Mutational analysis of a minibinder designed against FlbT

The target was the flagellar biosynthesis repressor FlbT from Alphaproteobacteria.

Target sequence: MALVIDLKAGERVIIGEAVVTNGAQRTTLSIEGDVPILREKDILRPEDATTPCKRLYLAVQIMYVTGKASPLHEPYFQLAREIQLAAPSTVPLILEVNRNIIAGSYYRALKAAKRLVDYEAELTGHV

Starting binder sequence: MKLTKKEKELLEKLRKAFEKDAKENPEKYGSSKALIEIYKKAFELVEKAPNARTALKVFEIIFK

Here is the predicted structure of the unmutated complex.
């Protein structure tokens, strides 16, 4: 499976163990492989994770970039339970995140967590 | 994957920065403290993680 990313001039992306800086012109990359790929601007920081779903996303992001989830399961599921109790309509999306974490599919787990963050924004009127 | 001596020193620097930040600014990590615990466990395991260098790069961006 290939991941397609668009990079603006000078934009930095982490690809596996490397930091890649784009040149002077916008470019599109297609990347094949199972390495973590994260544009620097897409790295969520603790101070920006201001909602419960953003904090859950950050936990999954850590699993993705480290490639290891099992030591993080307990605090992750604590976050997930808190969200489900506060907003039961999130249960289907959280189950999808959970399934992907259990399967070791951390990129897919992160994508599902992004959908959860977007859903939370819809519930609260944020975009 | 094996971190170099310099990379291990950087990791320890970043761990100390995180610990200070979490102690001084716990509200940044949410009311449940789960995120603080996630980072604590992550720092303990980075050296042995499959993507140790990737994680180190991300943590440097977050905590530097």
């Amino acid at each position: 499976m290939a991941l397609v990313i668009d990079l603006k001039a000078g934009e930095r992306v982490i690809i596996g163990e490397a930091v890649v800086t784009n040149g002077a012109q916008r470019t599109t990359l297609s990347i094949e492989g199972d390495v973590p790929i994260l544009r620097e601007k897409d790295i969520l920081r603790p101070e920006d994770a201001t909602t419960p779903c953003k904090r859950l996303y950050l936990a999954v992001q850590i699993m993705y970039v480290t490639g290891k989830a099992s030591p993080l399961h307990e605090p992750y599921f604590q976050l997930a339970r808190e969200i489900q109790l506060a907003a039961p309509s999130t249960v289907p999306l959280i189950l999808e995140v959970n399934r992907n974490i259990i399967a070791g599919s951390y990129y897919r787990a992160l994508k599902a967590a992004k959908r959860l963050v977007d859903y939370e924004a819809e519930l609260t009127g944020h975009v | 994957m094996k971190l170099t001596k310099k990379e291990k020193e950087l990791l320890e620097k970043l761990r100390k920065a995180f610990e200070k930040d979490a102690k001084e600014n716990p509200e940044k990590y949410g009311s449940s403290k789960a995120l603080i615990e996630i980072y604590k466990k992550a720092f303990e395991l980075v050296e042995k993680a499959p993507n140790a260098r990737t994680a180190l790069k991300v943590f440097e961006i977050i905590f530097k």

All structures and outcomes described here were predicted by computation and assessed at the interface, and none was measured.

The first mutant carried I61A, in helix 3 of the binder, and computed binding went down relative to the starting design, which served as the initial reference. Ile61 had rested against target Glu40 and Ile43, with its backbone hydrogen-bonded to target Arg45. Alanine kept only the Ile43 contact, and binder Asn51 also lost its backbone hydrogen bond with target Thr66. A methyl group was probably too small to cover this patch. The mutation was not kept.

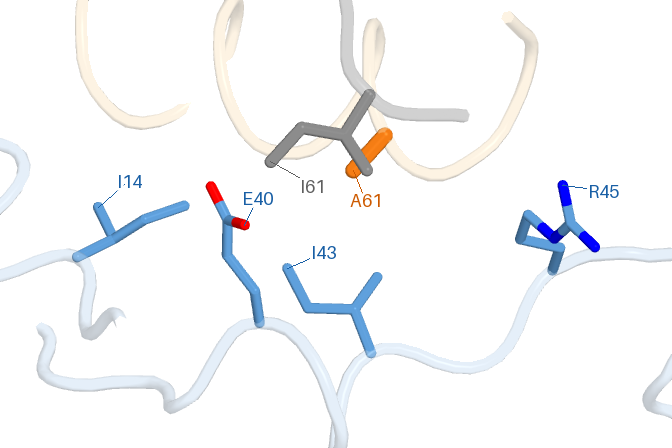
I61A beside target Ile14, Glu40, Ile43 and Arg45, with the old side chain in gray, the new one in orange and target residues in blue. Only one of the repeated predictions is pictured each time, with dashes for its possible hydrogen bonds; the text counts only contacts that most of the models share.

With K41R, in helix 2, the modelled interface improved. The lysine had simply lain against target Leu72 and Pro75. Arginine gave up Leu72 but stayed on Pro75, and it formed a salt bridge with target Glu74 and a hydrogen bond to the backbone of target Pro71. Since the charge was unchanged, the gain likely came from the reach and shape of the guanidinium group, which can serve several acceptors at once. This mutant became the reference.

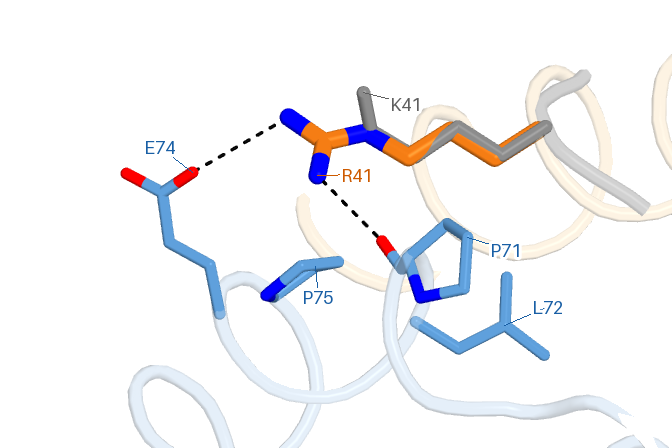
K41R with target Pro71, Leu72, Glu74 and Pro75.

Adding I38L+A49G+N51Y made the design more likely to bind, by the model. In helix 2, Ile38 had touched target Ala59 and Pro75, whereas leucine also reached target Ile62, Leu72 and Tyr76, suggesting a better fit to this hydrophobic surface. In the following loop, Gly49 largely gave up the contact that alanine had made with target Thr66. Nearby, Asn51 had met target Pro36 and Thr66, while tyrosine spread over target Val35, Pro36 and Gly67 and hydrogen-bonded to the backbone of Asp34. The gain could not be assigned to any single mutation, and all three passed into the new reference.

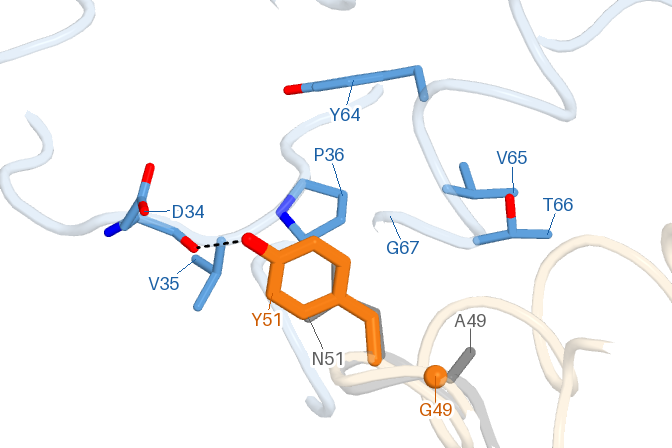
N51Y and A49G with target Asp34 to Pro36 and Tyr64 to Gly67.

Computed binding rose sharply with I62T, near the end of helix 3. Binder Ile62 had contacted target Pro46, and threonine met both Pro46 and the neighbouring Arg45. Elsewhere, binder Leu35 and Glu37 regained contacts with target Leu58 and Pro75, respectively. A smaller, polar side chain may suit a site beside a charged loop residue, although these modest changes did not fully explain so large an effect. I62T was carried into the reference.

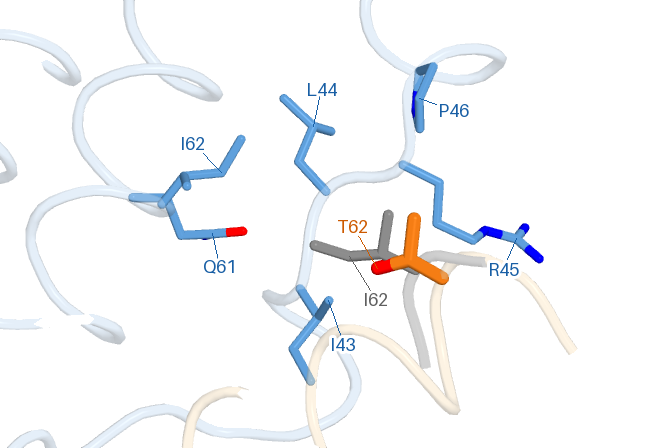
I62T with target Ile43 to Pro46, Gln61 and Ile62.

The helix 2 mutation L45R caused the modelled interface to deteriorate markedly. Binder Leu45 had sat against target Pro71 and Leu72, but arginine found no lasting partner. The binder shifted on the target, and its Leu38 also lost hold of target Leu72. A long, charged side chain was presumably a poor match for this nonpolar patch, and the reference kept its leucine.

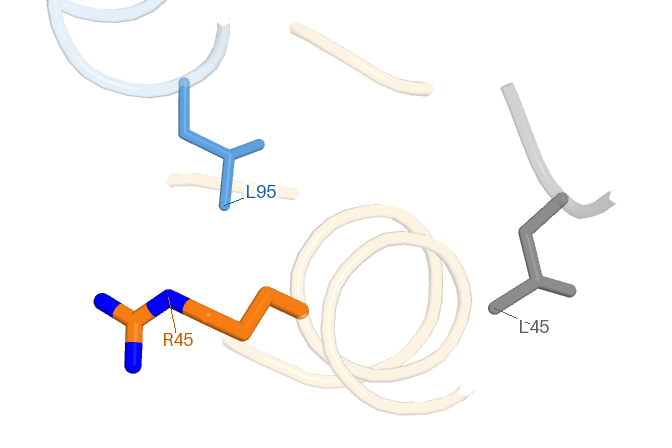
L45R with target Leu95, the earlier binder superimposed on the new pose.

The mutant S32G+Y51N+F59I was much less likely to bind, by the model. Glycine removed the hydrogen bond from binder Ser32, in the loop before helix 2, to target Glu82. Returning position 51 to asparagine left only the contact with target Pro36, without the bond to the Asp34 backbone. In helix 3, Ile59 settled against target Ile62, which phenylalanine had only grazed, but binder Leu38 lost that same partner. The missing hydrogen bonds were a plausible cause, though the mutations were not tested separately. None was retained.

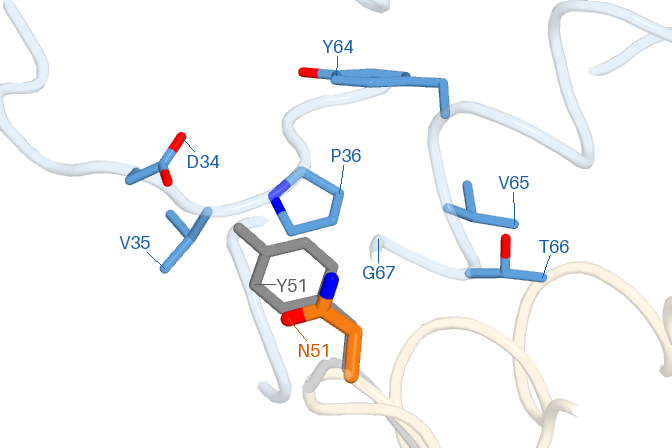
Y51N with target Asp34 to Pro36 and Tyr64 to Gly67.

For L38K+A42S+F59L, computed binding fell steeply. The binder could not be placed reliably on the target, so no new contacts could be read. In the reference, Leu38 lay among target Ala59, Ile62, Leu72, Pro75 and Tyr76, binder Ala42 touched target Leu72, and binder Phe59 was peripheral. Burying a lysine charge among hydrophobic residues would be costly and may have been the main problem, but the other mutations could have contributed. The reference was unchanged.

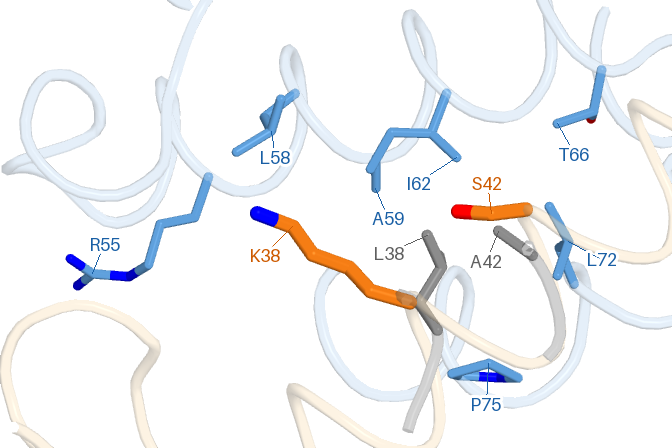
L38K and A42S superimposed on the reference pose, with target residues including Ala59, Ile62, Leu72 and Pro75.

G30E, in the loop before helix 2, produced a large drop in computed binding. Gly30 had scarcely reached target Arg55, whereas glutamate lay against it, though without forming a salt bridge. Binder Ala34 gained a contact with target Pro75, and binder Leu38 lost its contact with target Tyr76. These changes did not account for the size of the drop. The loop may depend on a backbone conformation that glycine adopts more easily, and Gly30 was kept.

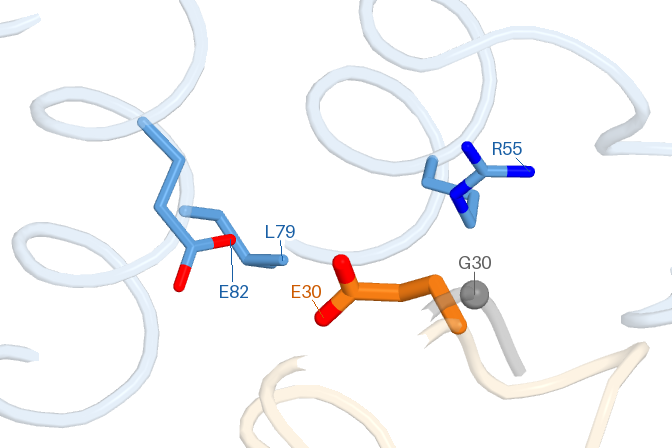
G30E with target Arg55, Leu79 and Glu82.

When R41E reversed a charge on helix 2, the modelled interface deteriorated. Arginine's salt bridge with target Glu74, its hydrogen bond to the Pro71 backbone and its contact with Pro75 all disappeared, leaving glutamate only brushing target Pro71 and Leu72. A carboxylate cannot donate a hydrogen bond to a carbonyl and would be repelled by Glu74. Together with K41R, this suggested that the site favored both the charge and the geometry of arginine, which stayed in the reference.

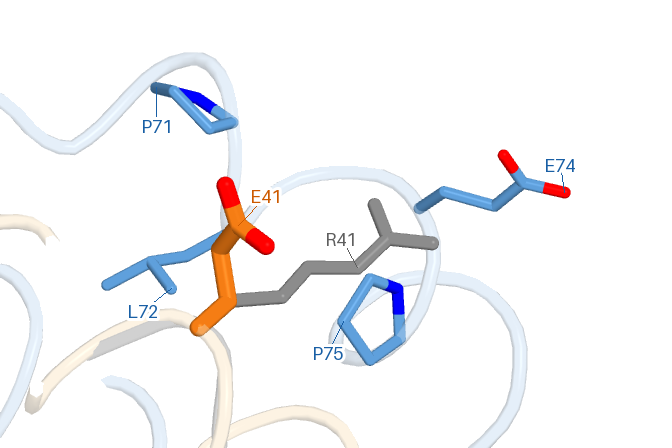
R41E with target Pro71, Leu72, Glu74 and Pro75.

R53K, early in helix 3, left computed binding about the same. Lysine remained against target Glu17 but did not reproduce arginine's salt bridge with it. That ion pair apparently contributed little, as is common where water competes for the charges. The reference retained Arg53.

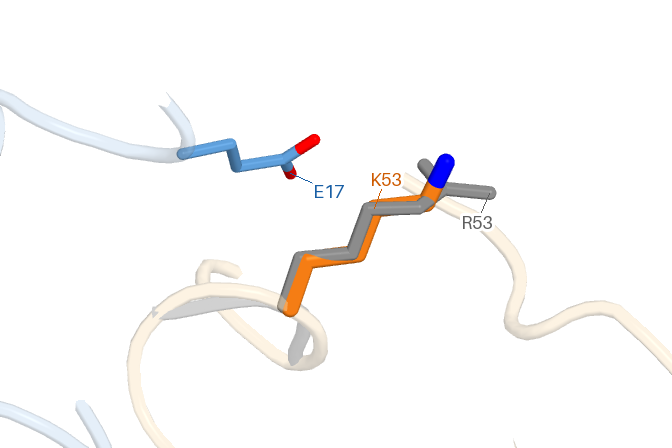
R53K with target Glu17.

With P50Q, in the loop between helices 2 and 3, the design was about as likely to bind as the reference, by the model. Proline had contacted target Gly67 and Lys68. Glutamine kept Gly67, and the backbones of binder Gln50 and Tyr51 both formed hydrogen bonds with the backbone of target Thr66. These bonds may have offset the loss of the Lys68 contact and of proline's rigidity. The mutation was not adopted.

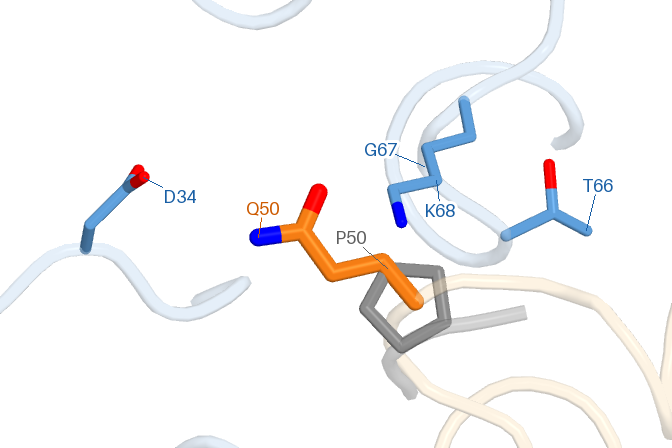
P50Q with target Asp34, Thr66, Gly67 and Lys68.

A42M, in helix 2, lowered computed binding. Methionine kept alanine's contact with target Leu72 and extended to target Ile62, while binder Leu45, Lys57 and Phe59 picked up target Thr66, Glu17 and Val65, respectively. The added contacts did not explain the decline. One possibility was that the larger, more flexible side chain crowded an already well-fitted surface. Ala42 remained in the reference.

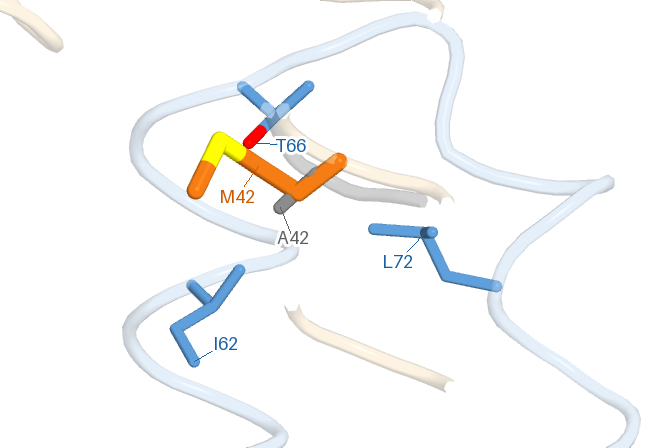
A42M with target Ile62, Thr66 and Leu72.

The loop mutation G49S made the design far less likely to bind, by the model. Gly49 had made only marginal contact with target Thr66, yet the serine mutant yielded no trustworthy placement of the binder, so contacts offered no explanation. Alanine had been accommodated here in the starting design, which argued against a strict need for glycine. The hydroxyl may have fitted poorly, or the loop may have become less tolerant after the other mutations. Glycine was retained.

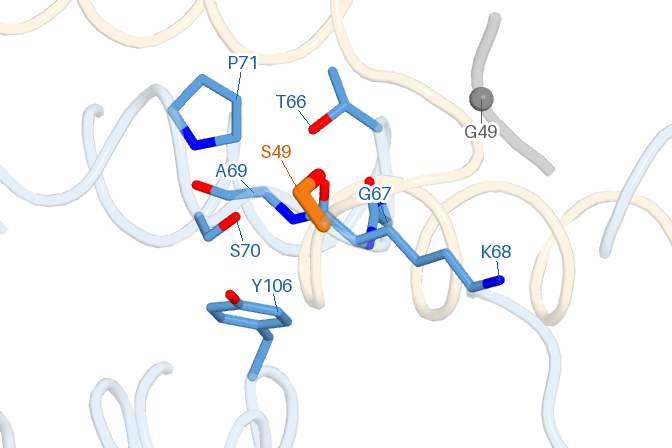
G49S superimposed on the reference pose, with target Thr66 to Pro71 and Tyr106.

In the mutant S32E+Y51D+A55F, the modelled interface deteriorated severely. Binder Glu32 lost serine's hydrogen bond to target Glu82, perhaps through repulsion between the two acids. Binder Asp51 gave up tyrosine's contacts with target Asp34, Val35, Pro36 and Gly67 and only skimmed Thr66. In helix 3, Phe55 pressed against target Ile62, Val65 and Thr66, where alanine had made little contact, but binder Leu35 and Tyr39 parted from target Leu58 and Pro46, respectively. The individual effects could not be separated, and the mutant was discarded.

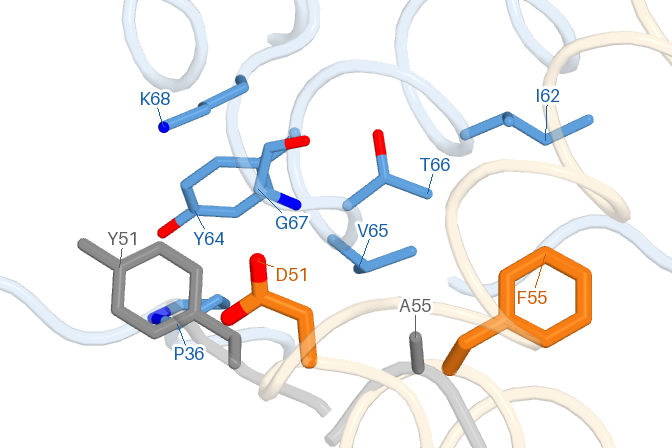
Y51D and A55F with target Pro36, Ile62 and Tyr64 to Lys68.

Computed binding was essentially unchanged by R53M. Methionine lost the salt bridge with target Glu17 but still lay against that residue, now with a hydrogen bond involving the backbone, and binder Thr54 gained a contact with target Val65. As with R53K, the salt bridge appeared dispensable, and here even the positive charge could be spared. The reference stayed as it was.

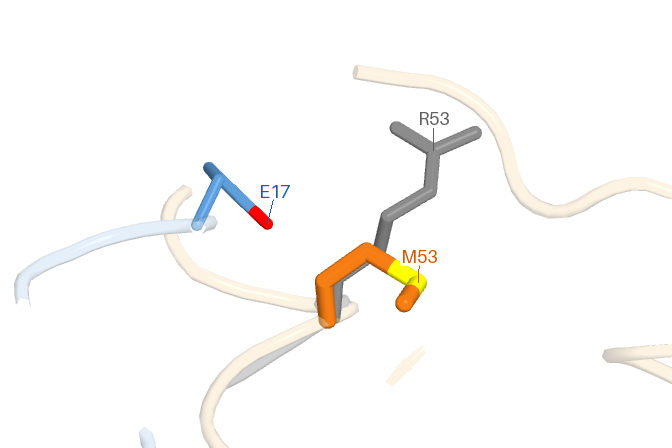
R53M with target Glu17.

L35Y+G49N+F63L sent computed binding far down, and no dependable bound arrangement emerged. In the reference, Leu35 of helix 2 nestled against target Arg55 and Leu58, while binder Gly49 and Phe63 only approached target Thr66 and Pro46, respectively. Tyrosine may have been too bulky at position 35, and the G49S result cast suspicion on Asn49, but no mutation was isolated. All three were dropped.

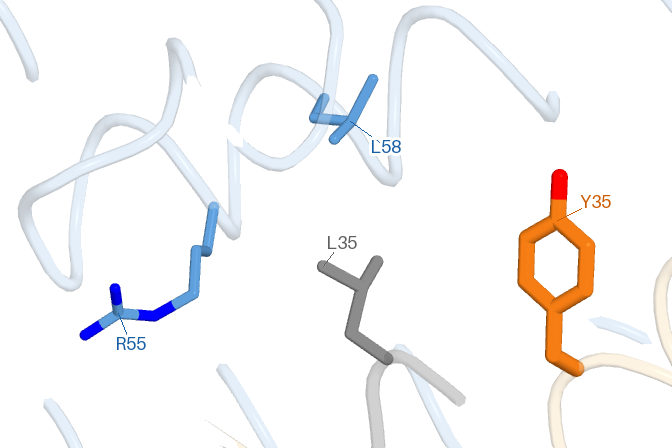
L35Y superimposed on the reference pose, with target Arg55 and Leu58.

The best design overall was I38L+K41R+A49G+N51Y+I62T. Its computed binding was far above that of the starting design, and its interface was predicted with confidence.

Final binder sequence: MKLTKKEKELLEKLRKAFEKDAKENPEKYGSSKALIELYKRAFELVEKGPYARTALKVFEITFK

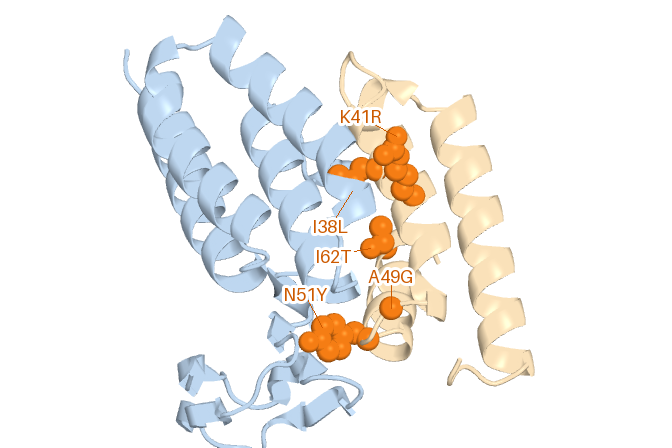
The final complex, with the target in pale blue, the binder in pale orange and the side chains that differ from the start as orange spheres.

Taken together, the predictions favored a binder whose helix 2 presented a close-fitting hydrophobic face to target Leu58, Ala59, Ile62, Pro71, Leu72 and Pro75. That face comprised binder Leu35, Leu38, Tyr39 and Leu45, with a small alanine at position 42. At its edges, the preferred design had arginine at position 41, pairing with target Glu74 and the Pro71 backbone, and serine at position 32, hydrogen-bonding to target Glu82. Along helix 3, the model preferred isoleucine to alanine at position 61, against target Glu40 and Ile43, and threonine to isoleucine at position 62, beside target Arg45 and Pro46. Binder Tyr51 extended the interface over target Asp34 to Pro36, although its support, like that for binder Ser32, Leu35 and Leu38, came only from combined mutations, and Tyr39 was never varied.

Binder positions 50 and 53 tolerated the substitutions tried. The predictions argued against arginine at position 45, an acid at position 41, added bulk at position 42, polar replacements for the loop glycines at positions 30 and 49 and, less directly, a buried charge at position 38. They favored side chains matched in size and polarity to the local target surface over those that merely touched more of it.